An exposed strand edge poses a particular chemical problem: its backbone offers hydrogen bonds to almost any partner strand, so a binder must draw its specificity from the side chains around it. The site on this target, an AA1-like domain-containing protein from Sordariales, combines such an edge with a short helix and nearby loops, mixing nonpolar and acidic surface. The structures here are predictions, and every effect on binding comes from a computed score for the interface rather than from experiment.

Target sequence: MPRPSLLPFLLLPSLSLASPLAQQLATQSCSDTSLSALNWTAKAFDYHSLISLSGSSTSNIQTLGDGYLSFNLSNPALGPSFDQVCTATSTSPDQFFYFDTWFTCLYTPPSTSSNLSPVTANTSAALFRFDKVSGRLEVKQDWECGDGKDPQYPTTVFKGSGGVNVTLDCSVNVWTNPDWNQSLGGLFANQTVECGVVDVSVGLDSLEAMA

Starting design, a 94-residue minibinder: MVSISLDIDRNDDDNIKFKLRLIDDDGELEVEFIRLPGGMVIPLKAEDNDGDFDDGDDVVEVFEKYIKRKEEDDDNEDDVAFLKRILFALFELF

Here is the predicted structure of the unmutated complex.
């Protein structure tokens, strides 16, 4: 029997090692949650816009406008102390938010290391982009789980990306200035768009992990 | 050194299709599977660059062979621990 001790020995120790390693995996919530949740939550997703039209008898009507987007991004692997504030403004006269820009969320890391803190996670600021016409929100985030000092819990680096189509319930209000004077110019009209605030789940489409 | 890449296809609301790639210096193992509502996992196929695994083989056997191959070198202890952690999280294996 060539190598019978290697094969059954390797299998037997592997089964034994699997039991302690499985217990170790069961107790590490950051890596386990990263692989099981496979989503972010975008909390309080809020879109609104304002467009103003102005002009005079000697000029074309000028369009000025801003679209505004805000939400709080939660990663279940990291917990609420790692939530990020994601905001953006779009000023294109043709269309607000059309996937032209990856915006960076704001993240304040937990304050300086406390020797008593059980913080075993880290993240960079997440990125997002939005398309208003389709409602597509896309998110990217890199994060770490674990303590690299423990060989049984190597630091695992995750790189996730994904998205969702957000359904917004919006109301549009248009106002026209009844006192507008073509000779003096000024504000001719404005349009506001206000949408209901929603919480959405942003599913991962891709996750990479390495240790 | 081993890394994983997981592609997640949610086009079917009832079933989430996954493509898991285990990537090391020698190549990669690709496993496709579906996770049903309720957590049951249905393997679809497994494939590596050497063709050592049959399509539709038992997922447990595929992963056991891959881990056994890694365990034959004592220098892979950290990689084996990482792999077992990943496979436990995804499949409750090991």
């Amino acid at each position: 029997m060539p190598r019978p001790s290697l094969l059954p020995f390797l299998l037997l120790p592997s089964l034994s090692l699997a039991s302690p390693l499985a217990q170790q995996l069961a107790t590490q919530s950051c890596s386990d949650t990263s692989l099981s949740a496979l989503n972010w939550t975008a909390k309080a997703f809020d879109y609104h816009s304002l467009i103003s039209l102005s002009g005079s008898s000697t000029s074309n009507i000028q369009t000025l406008g801003d679209g505004y987007l805000s939400f709080n991004l939660s990663n279940p692997a990291l917990g609420p102390s790692f939530d990020q504030v994601c905001t953006a403004t779009s000023t294109s006269p043709d269309q607000f938010f059309y996937f032209d820009t990856w915006f960076t969320c704001l993240y304040t890391p937990p304050s300086t290391s406390s020797n008593l803190s059980p913080v075993t996670a880290n993240t960079s600021a997440a990125l997002f982009r939005f398309d208003k016409v389709s409602g597509r929100l896309e998110v990217k985030q890199d994060w770490e789980c674990g303590d690299g000092k423990d060989p049984q819990y190597p630091t695992t680096v995750f790189k996730g990306s994904g998205g969702v189509n957000v359904t917004l319930d919006c109301s549009v209000n248009v106002w026209t200035n009844p006192d507008w004077n073509q000779s003096l110019g000024g504000l001719f009209a404005n349009q506001t768009v206000e949408c209901g605030v929603v919480d959405v789940s942003v599913g991962l489409d891709s996750l990479e992990a390495m240790a | 050194m081993v890394s994983i890449s997981l592609d997640i296809d949610r086009n079917d609301d009832d079933n989430i299709k996954f493509k898991l790639r285990l990537i090391d210096d020698d190549g990669e193992l690709e496993v496709e599977f579906i996770r049903l509502p309720g957590g049951m996992v249905i393997p679809l196929k497994a494939e590596d660059n050497d063709g050592d695994f049959d399509d539709g083989d038992d997922v447990v056997e595929v992963f056991e062979k891959y881990i056994k191959r890694k365990e034959e070198d004592d220098d892979n202890e950290d990689d084996v621990a990482f792999l077992k952690r990943i496979l436990f999280a995804l499949f409750e294996l090991f």

The binder's first strand pairs with the target's edge, its Ile4, Leu6 and Ile8 making backbone hydrogen bonds to target Ala209, Leu207 and Asp205. Just past the strand, binder Arg10 reaches the backbone of target Leu38 and Leu204. The binder's second helix lies alongside, with Phe82 against target Ala209 to Ala211, Arg85 against Ser31 and Tyr153, and Ile86, Ala89 and Leu90 around Leu35. This design is the initial running best.

The first step makes I4L, A81D, F82Y and R85K, and scores below the start. Binder Leu4 keeps the strand contacts, and Asp81 has no steady partner. As the pose shifts, Tyr82 hydrogen-bonds to target Thr156 but leaves Ala209 and Met210, while Lys85 sits against Gln152 and Tyr153. The new polar bond may not repay the lost nonpolar contact, though no substitution is isolated.

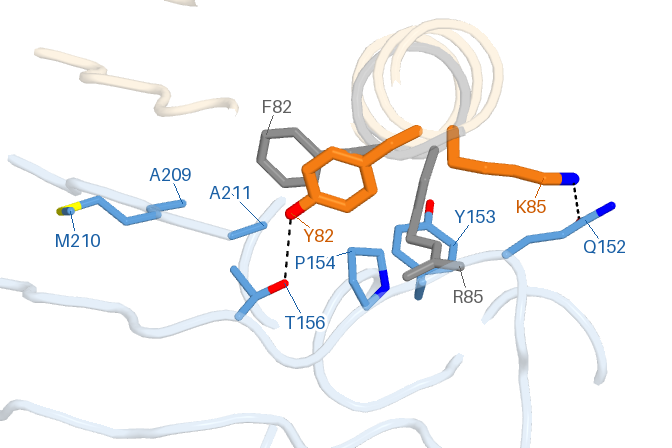
R85K and F82Y near target Tyr153, Thr156 and Ala209 to Ala211, with old side chains gray, new ones orange and target residues blue. Dashes in these pictures mark polar contacts in a single prediction; the text follows the consensus of the predictions, so the two can differ.

With I4L, L6N, I8M and L90A, the design scores far below the running best and has no reliable predicted placement. Three substitutions fall on the paired strand, where asparagine is a poor strand former and methionine replaces the branched Ile8 that lay against target Leu38 and Leu204. L90A also shortens a side chain that met target Leu35. Loss of nonpolar support is a plausible cause.

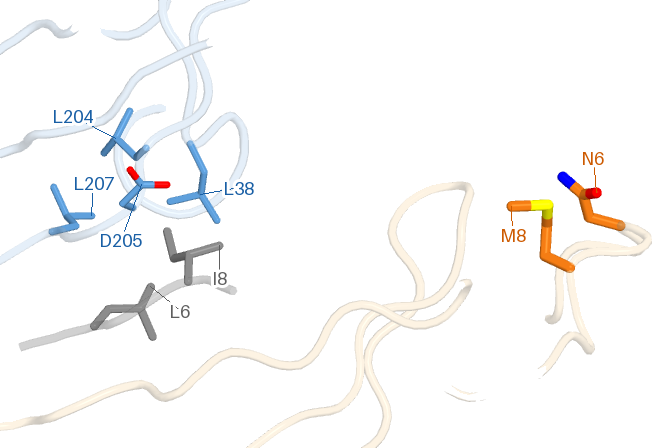
I8M and L6N, laid onto the earlier pose, beside target Leu38, Leu204, Asp205 and Leu207.

S3T, I8K, R10Q and R85F together also score far below the running best, and the model cannot settle on a complex. Binder Lys8 would bring a charge among the target's leucines, Gln10 has less reach toward the target backbone than arginine, and Phe85 removes a positive charge beside Tyr153. Any of these could contribute.

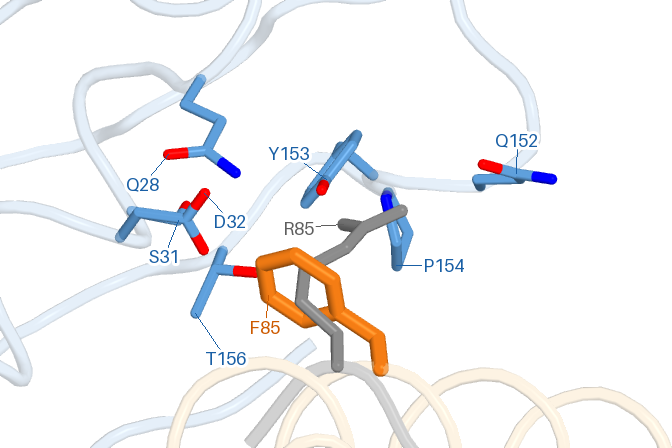
R85F with target Ser31, Asp32, Gln152 and Tyr153.

The next step, E72K with F94Y, scores level with the running best and is not kept. Neither binder position, on the first helix and at the chain's end, touches the target steadily before or after. That probably explains why even a charge reversal passes unnoticed.

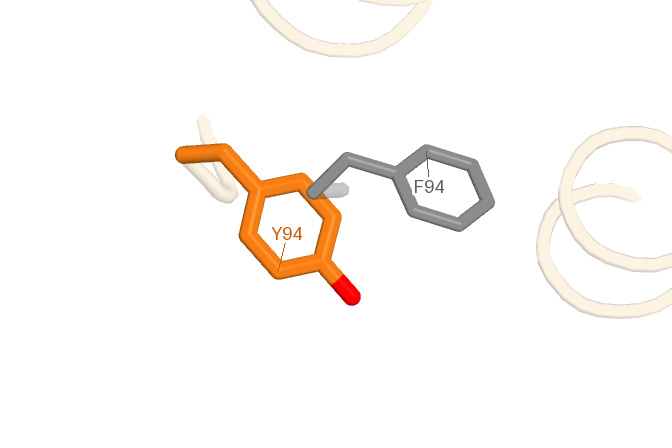
F94Y, with the old binder laid onto the new pose and no target residue near enough to draw.

Combining F18R, K68M, E71N and R85H gives a score far below the running best, with no dependable pose. Binder positions 68 and 71 had no steady target contact. Phe18, on the second strand, lay against target Leu38, so arginine there would put a charge at a nonpolar spot and might disturb the binder's own fold. His85 also has less reach than the arginine it replaces.

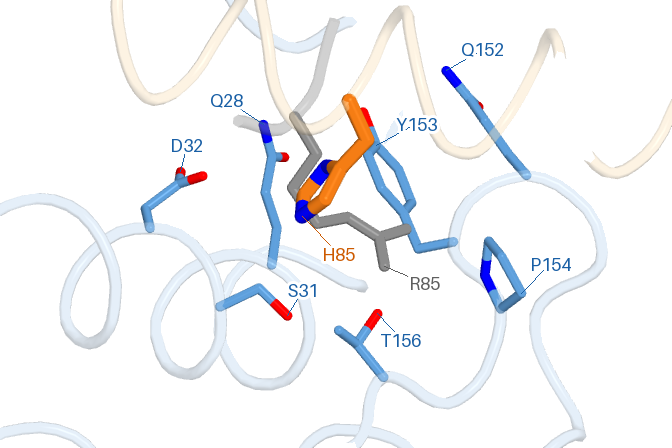
R85H near target Ser31, Asp32 and Tyr153.

S3F, G56A, D78S and A89V score above the running best, and all four are carried forward. Binder Ala89 met only target Leu35, whereas the larger Val89 spans Asp32, Leu35 and Ser36. The pose shifts, and binder Arg85 gains a salt bridge to target Asp32. Phe3 rests on target Glu208 where serine touched Met210, while Ala56 and Ser78 have no steady partner. A closer fit against the target's helix is a reasonable reading, but the gain belongs to the group.

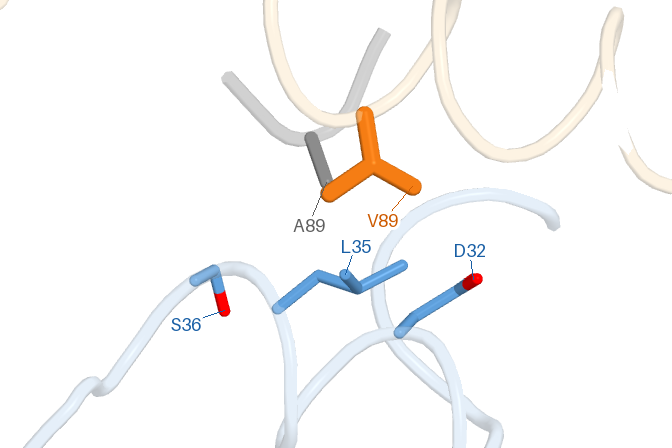
A89V beside target Asp32, Leu35 and Ser36.

M1G with I4L scores about even with the new running best, which stands. Binder Gly1 gives up the methionine's contact with target Met210, and Ile86 slips off target Leu35. Leu4 retains both the backbone bond and the contact with target Ala209. The first side chain therefore seems dispensable, and leucine appears an acceptable substitute at position 4.

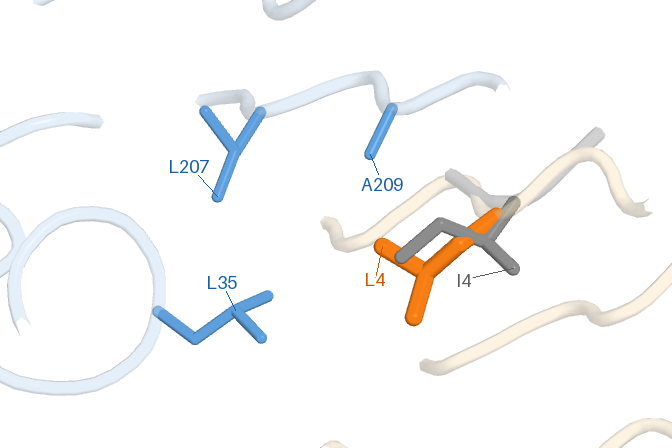
I4L near target Leu35, Leu207 and Ala209.

The pair R35N and R85L scores below the running best. Binder Arg35, on the third strand, only grazed target Ser36 and Leu38, and asparagine there has no steady contact. Binder Arg85 had far more to lose: the salt bridge to target Asp32 and a hydrogen bond and packing with Tyr153. Leu85 meets target Leu35 instead, in a shifted pose. The missing polar interactions are the likelier cause.

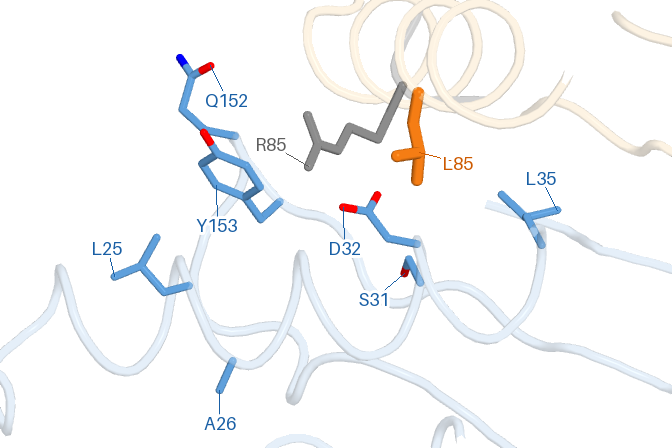
R85L among target Asp32, Leu35 and Tyr153.

A step with I4A and R10T likewise comes in below the running best. Binder Ala4 keeps the backbone bond to target Ala209 but no longer nestles against it. Thr10 loses the arginine's bonds to the backbone of target Leu38 and Leu204, and its contact with Gly203. The pose moves and binder Arg85 stops lying against Tyr153. Shortening these side chains appears to loosen both ends of the paired strand.

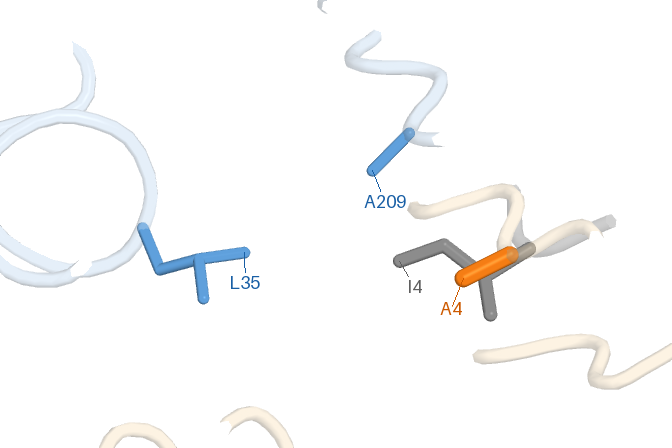
I4A with target Leu35 and Ala209.

V2Y, I4H, R10T and V89K score far below the running best, leaving the binder without a credible position on the target. Binder Val2 was only marginally in contact, but the other substitutions affect established sites. Histidine brings polarity beside target Ala209, threonine again removes the reach of Arg10, and lysine replaces a compact valine against target Leu35. Nearby Asp32 could in principle pair with that lysine, but it does not rescue this combination.

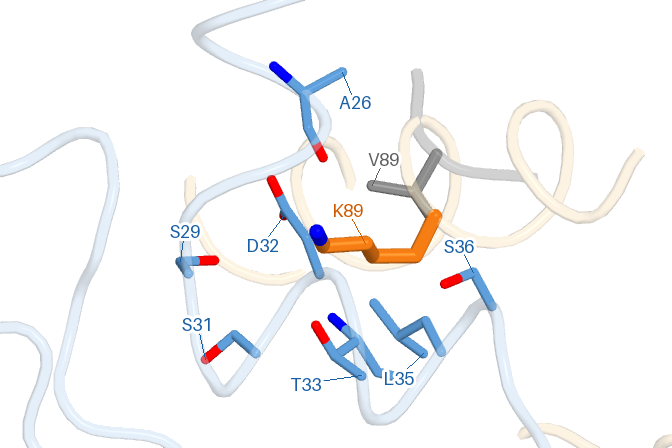
V89K, laid onto the earlier pose, near target Asp32, Leu35 and Ser36.

Rewriting the strand and its adjoining loop with L6R, D7N, I8A and R10Y yields a score far below the running best. In the shifted pose, binder Arg6 hydrogen-bonds to the backbone of target Leu35 and Ala37, Asn7 to Ser206, and Tyr10 to Asp205. The strand pairing survives, but positions 6, 8 and 10 all lose target Leu38, and the latter two lose Leu204. Binder Arg35 now meets Leu38, while Ile86 leaves Leu35. The new hydrogen bonds seem a poor exchange for the original cover over those leucines.

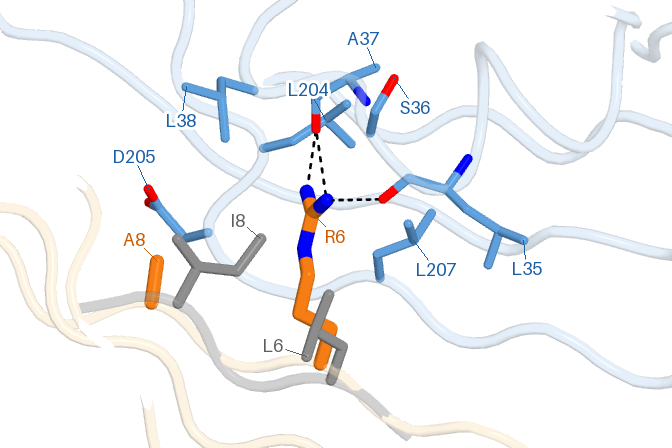
L6R and I8A with target Leu35, Ala37, Leu38, Leu204 and Leu207.

For M1Y, V2I, L6K and F82S, the score lies far below the running best and the predicted docking is uncertain. Binder Lys6 would place a charge where leucine covered target Leu38. Ser82 removes a ring that spanned target Pro154, Thr156 and Ala209 to Ala211. These look more consequential than the substitutions at the chain's tip, though their effects cannot be separated.

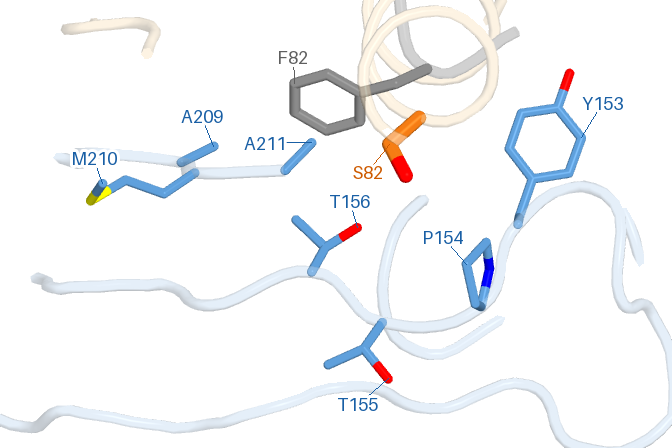
F82S beside target Pro154, Thr156 and Ala209 to Ala211.

I8V, F82Y, R85M and F88M bring the design far below the running best in score. Binder Val8 holds its backbone bond to target Asp205 but falls short of Leu38 and Leu204. Tyr82 again bonds to Thr156 while leaving Ala209 and Met210, and the pose shifts. Met85 touches Tyr153 but cannot form a salt bridge with Asp32, and position 88 remains out of contact. Several modest-looking substitutions thus remove interactions at separate sites, and their costs probably add up.

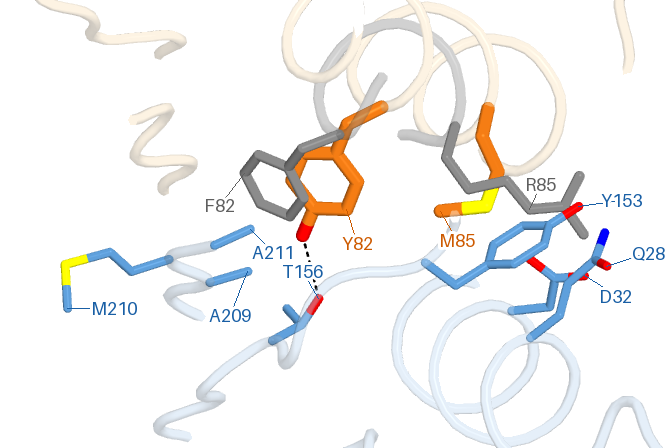
F82Y and R85M with target Asp32, Tyr153, Thr156 and Ala209 to Ala211.

R10K with F82W scores below the running best. Binder Trp82 keeps the phenylalanine's partners and adds a hydrogen bond to target Thr156. Lys10 preserves the charge but has no steady contact, suggesting that the target backbone favors arginine's broad, hydrogen-bonding guanidinium group. That loss is the more visible explanation, although the larger ring could contribute to the accompanying shift in pose.

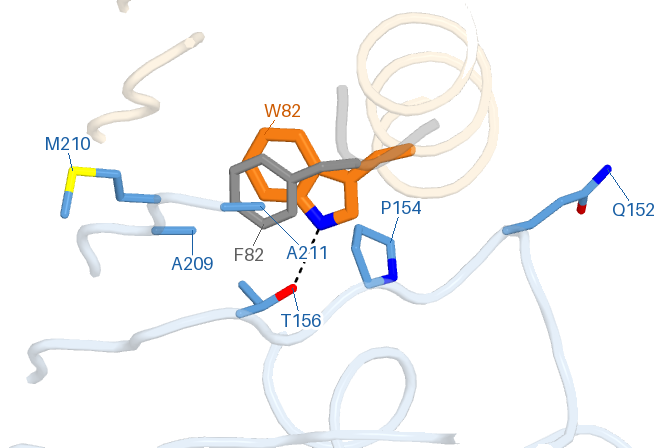
F82W near target Pro154, Thr156 and Ala209 to Ala211.

The step carrying F3K and I86V scores above the running best and replaces it, with both substitutions kept. Binder Phe3 merely lay against target Glu208. Lys3 forms a salt bridge with that carboxylate and also touches Met210, a good match for a side chain with a charged tip and a nonpolar stem. Val86 only brushes target Leu35, less contact than isoleucine made, so the lysine is the likelier source of the gain.

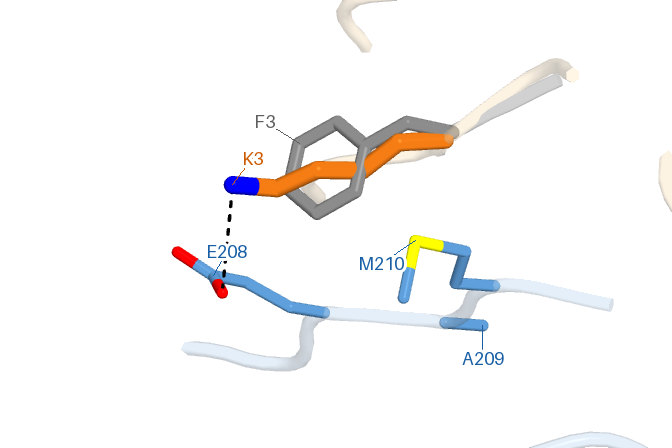
F3K with target Glu208, Ala209 and Met210.

Adding I4L and S5R gives a score below this running best. Binder Leu4 keeps its contacts with target Ala209, Val2 gains a backbone bond to Ala211, and Arg5 makes a salt bridge to Glu208, which serine had scarcely touched. The contacts do not explain the drop. One possibility is that Arg5 competes for an acid already served by Lys3.

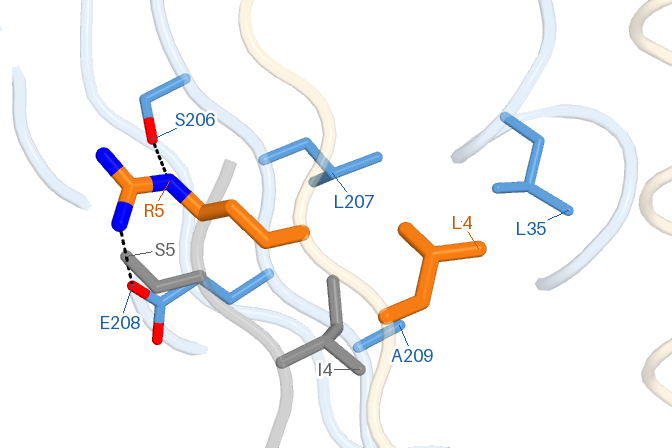
I4L and S5R along target Ser206 to Ala209.

D7F, R35N, A81V and V89W score far below the running best. Binder Phe7 gains contact with target Ser206, Val81 stays beside Gln152, and Asn35 has no steady partner. Trp89 meets only target Leu35, losing the valine's contacts with Asp32 and Ser36. Elsewhere, binder Arg85 loses its salt bridge, Phe18 leaves Leu38, and Ile4 no longer rests against Ala209. The bulky tryptophan may wedge the surfaces apart, though it is not tested alone.

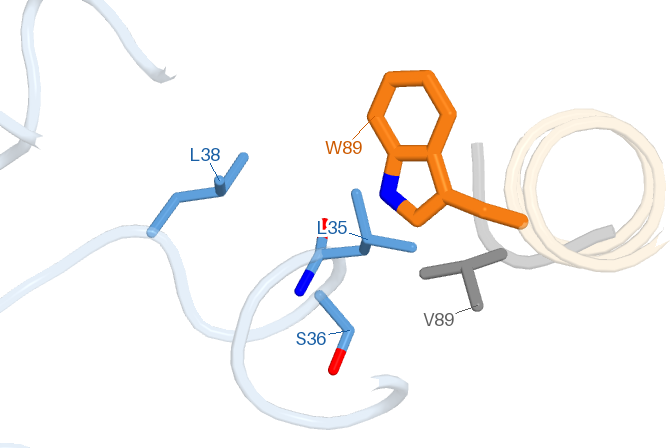
V89W, with the old binder laid onto the new pose, near target Leu35, Ser36 and Leu38.

The best design overall is the one reached with F3K and I86V. It differs from the start by S3K, G56A, D78S, I86V and A89V, scores far above it, and has a confidently predicted interface.

Final design: MVKISLDIDRNDDDNIKFKLRLIDDDGELEVEFIRLPGGMVIPLKAEDNDGDFDDADDVVEVFEKYIKRKEEDDDNESDVAFLKRVLFVLFELF

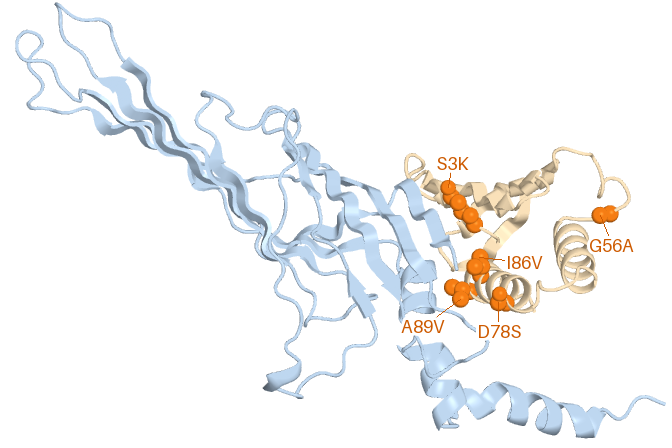
The final complex, with the target pale blue, the binder pale orange and side chains that differ from the start as orange spheres.

For this target, the predictions favor a binder strand paired with Asp205, Leu207 and Ala209 and backed by nonpolar side chains. That means isoleucine or leucine at binder position 4, and Leu6, Ile8 and Phe18 covering target Leu38, with Ile8 also reaching Leu204. Binder Arg10 secures that end through the target backbone, and Lys3 complements target Glu208 toward the other. On the binder's helix, the predictions favor Phe82 across target Thr156 and Ala209 to Ala211, Arg85 between Asp32 and Tyr153, and a compact valine at 89 against the target helix.

Since the substitutions come in groups, these preferences are inferences. The predictions argue against shrinking or charging the side chains around target Leu38, replacing binder Arg10 or Arg85, putting lysine or tryptophan at 89, and adding a second positive charge beside target Glu208. New hydrogen bonds appear to be worth little when they come at the cost of the nonpolar fit.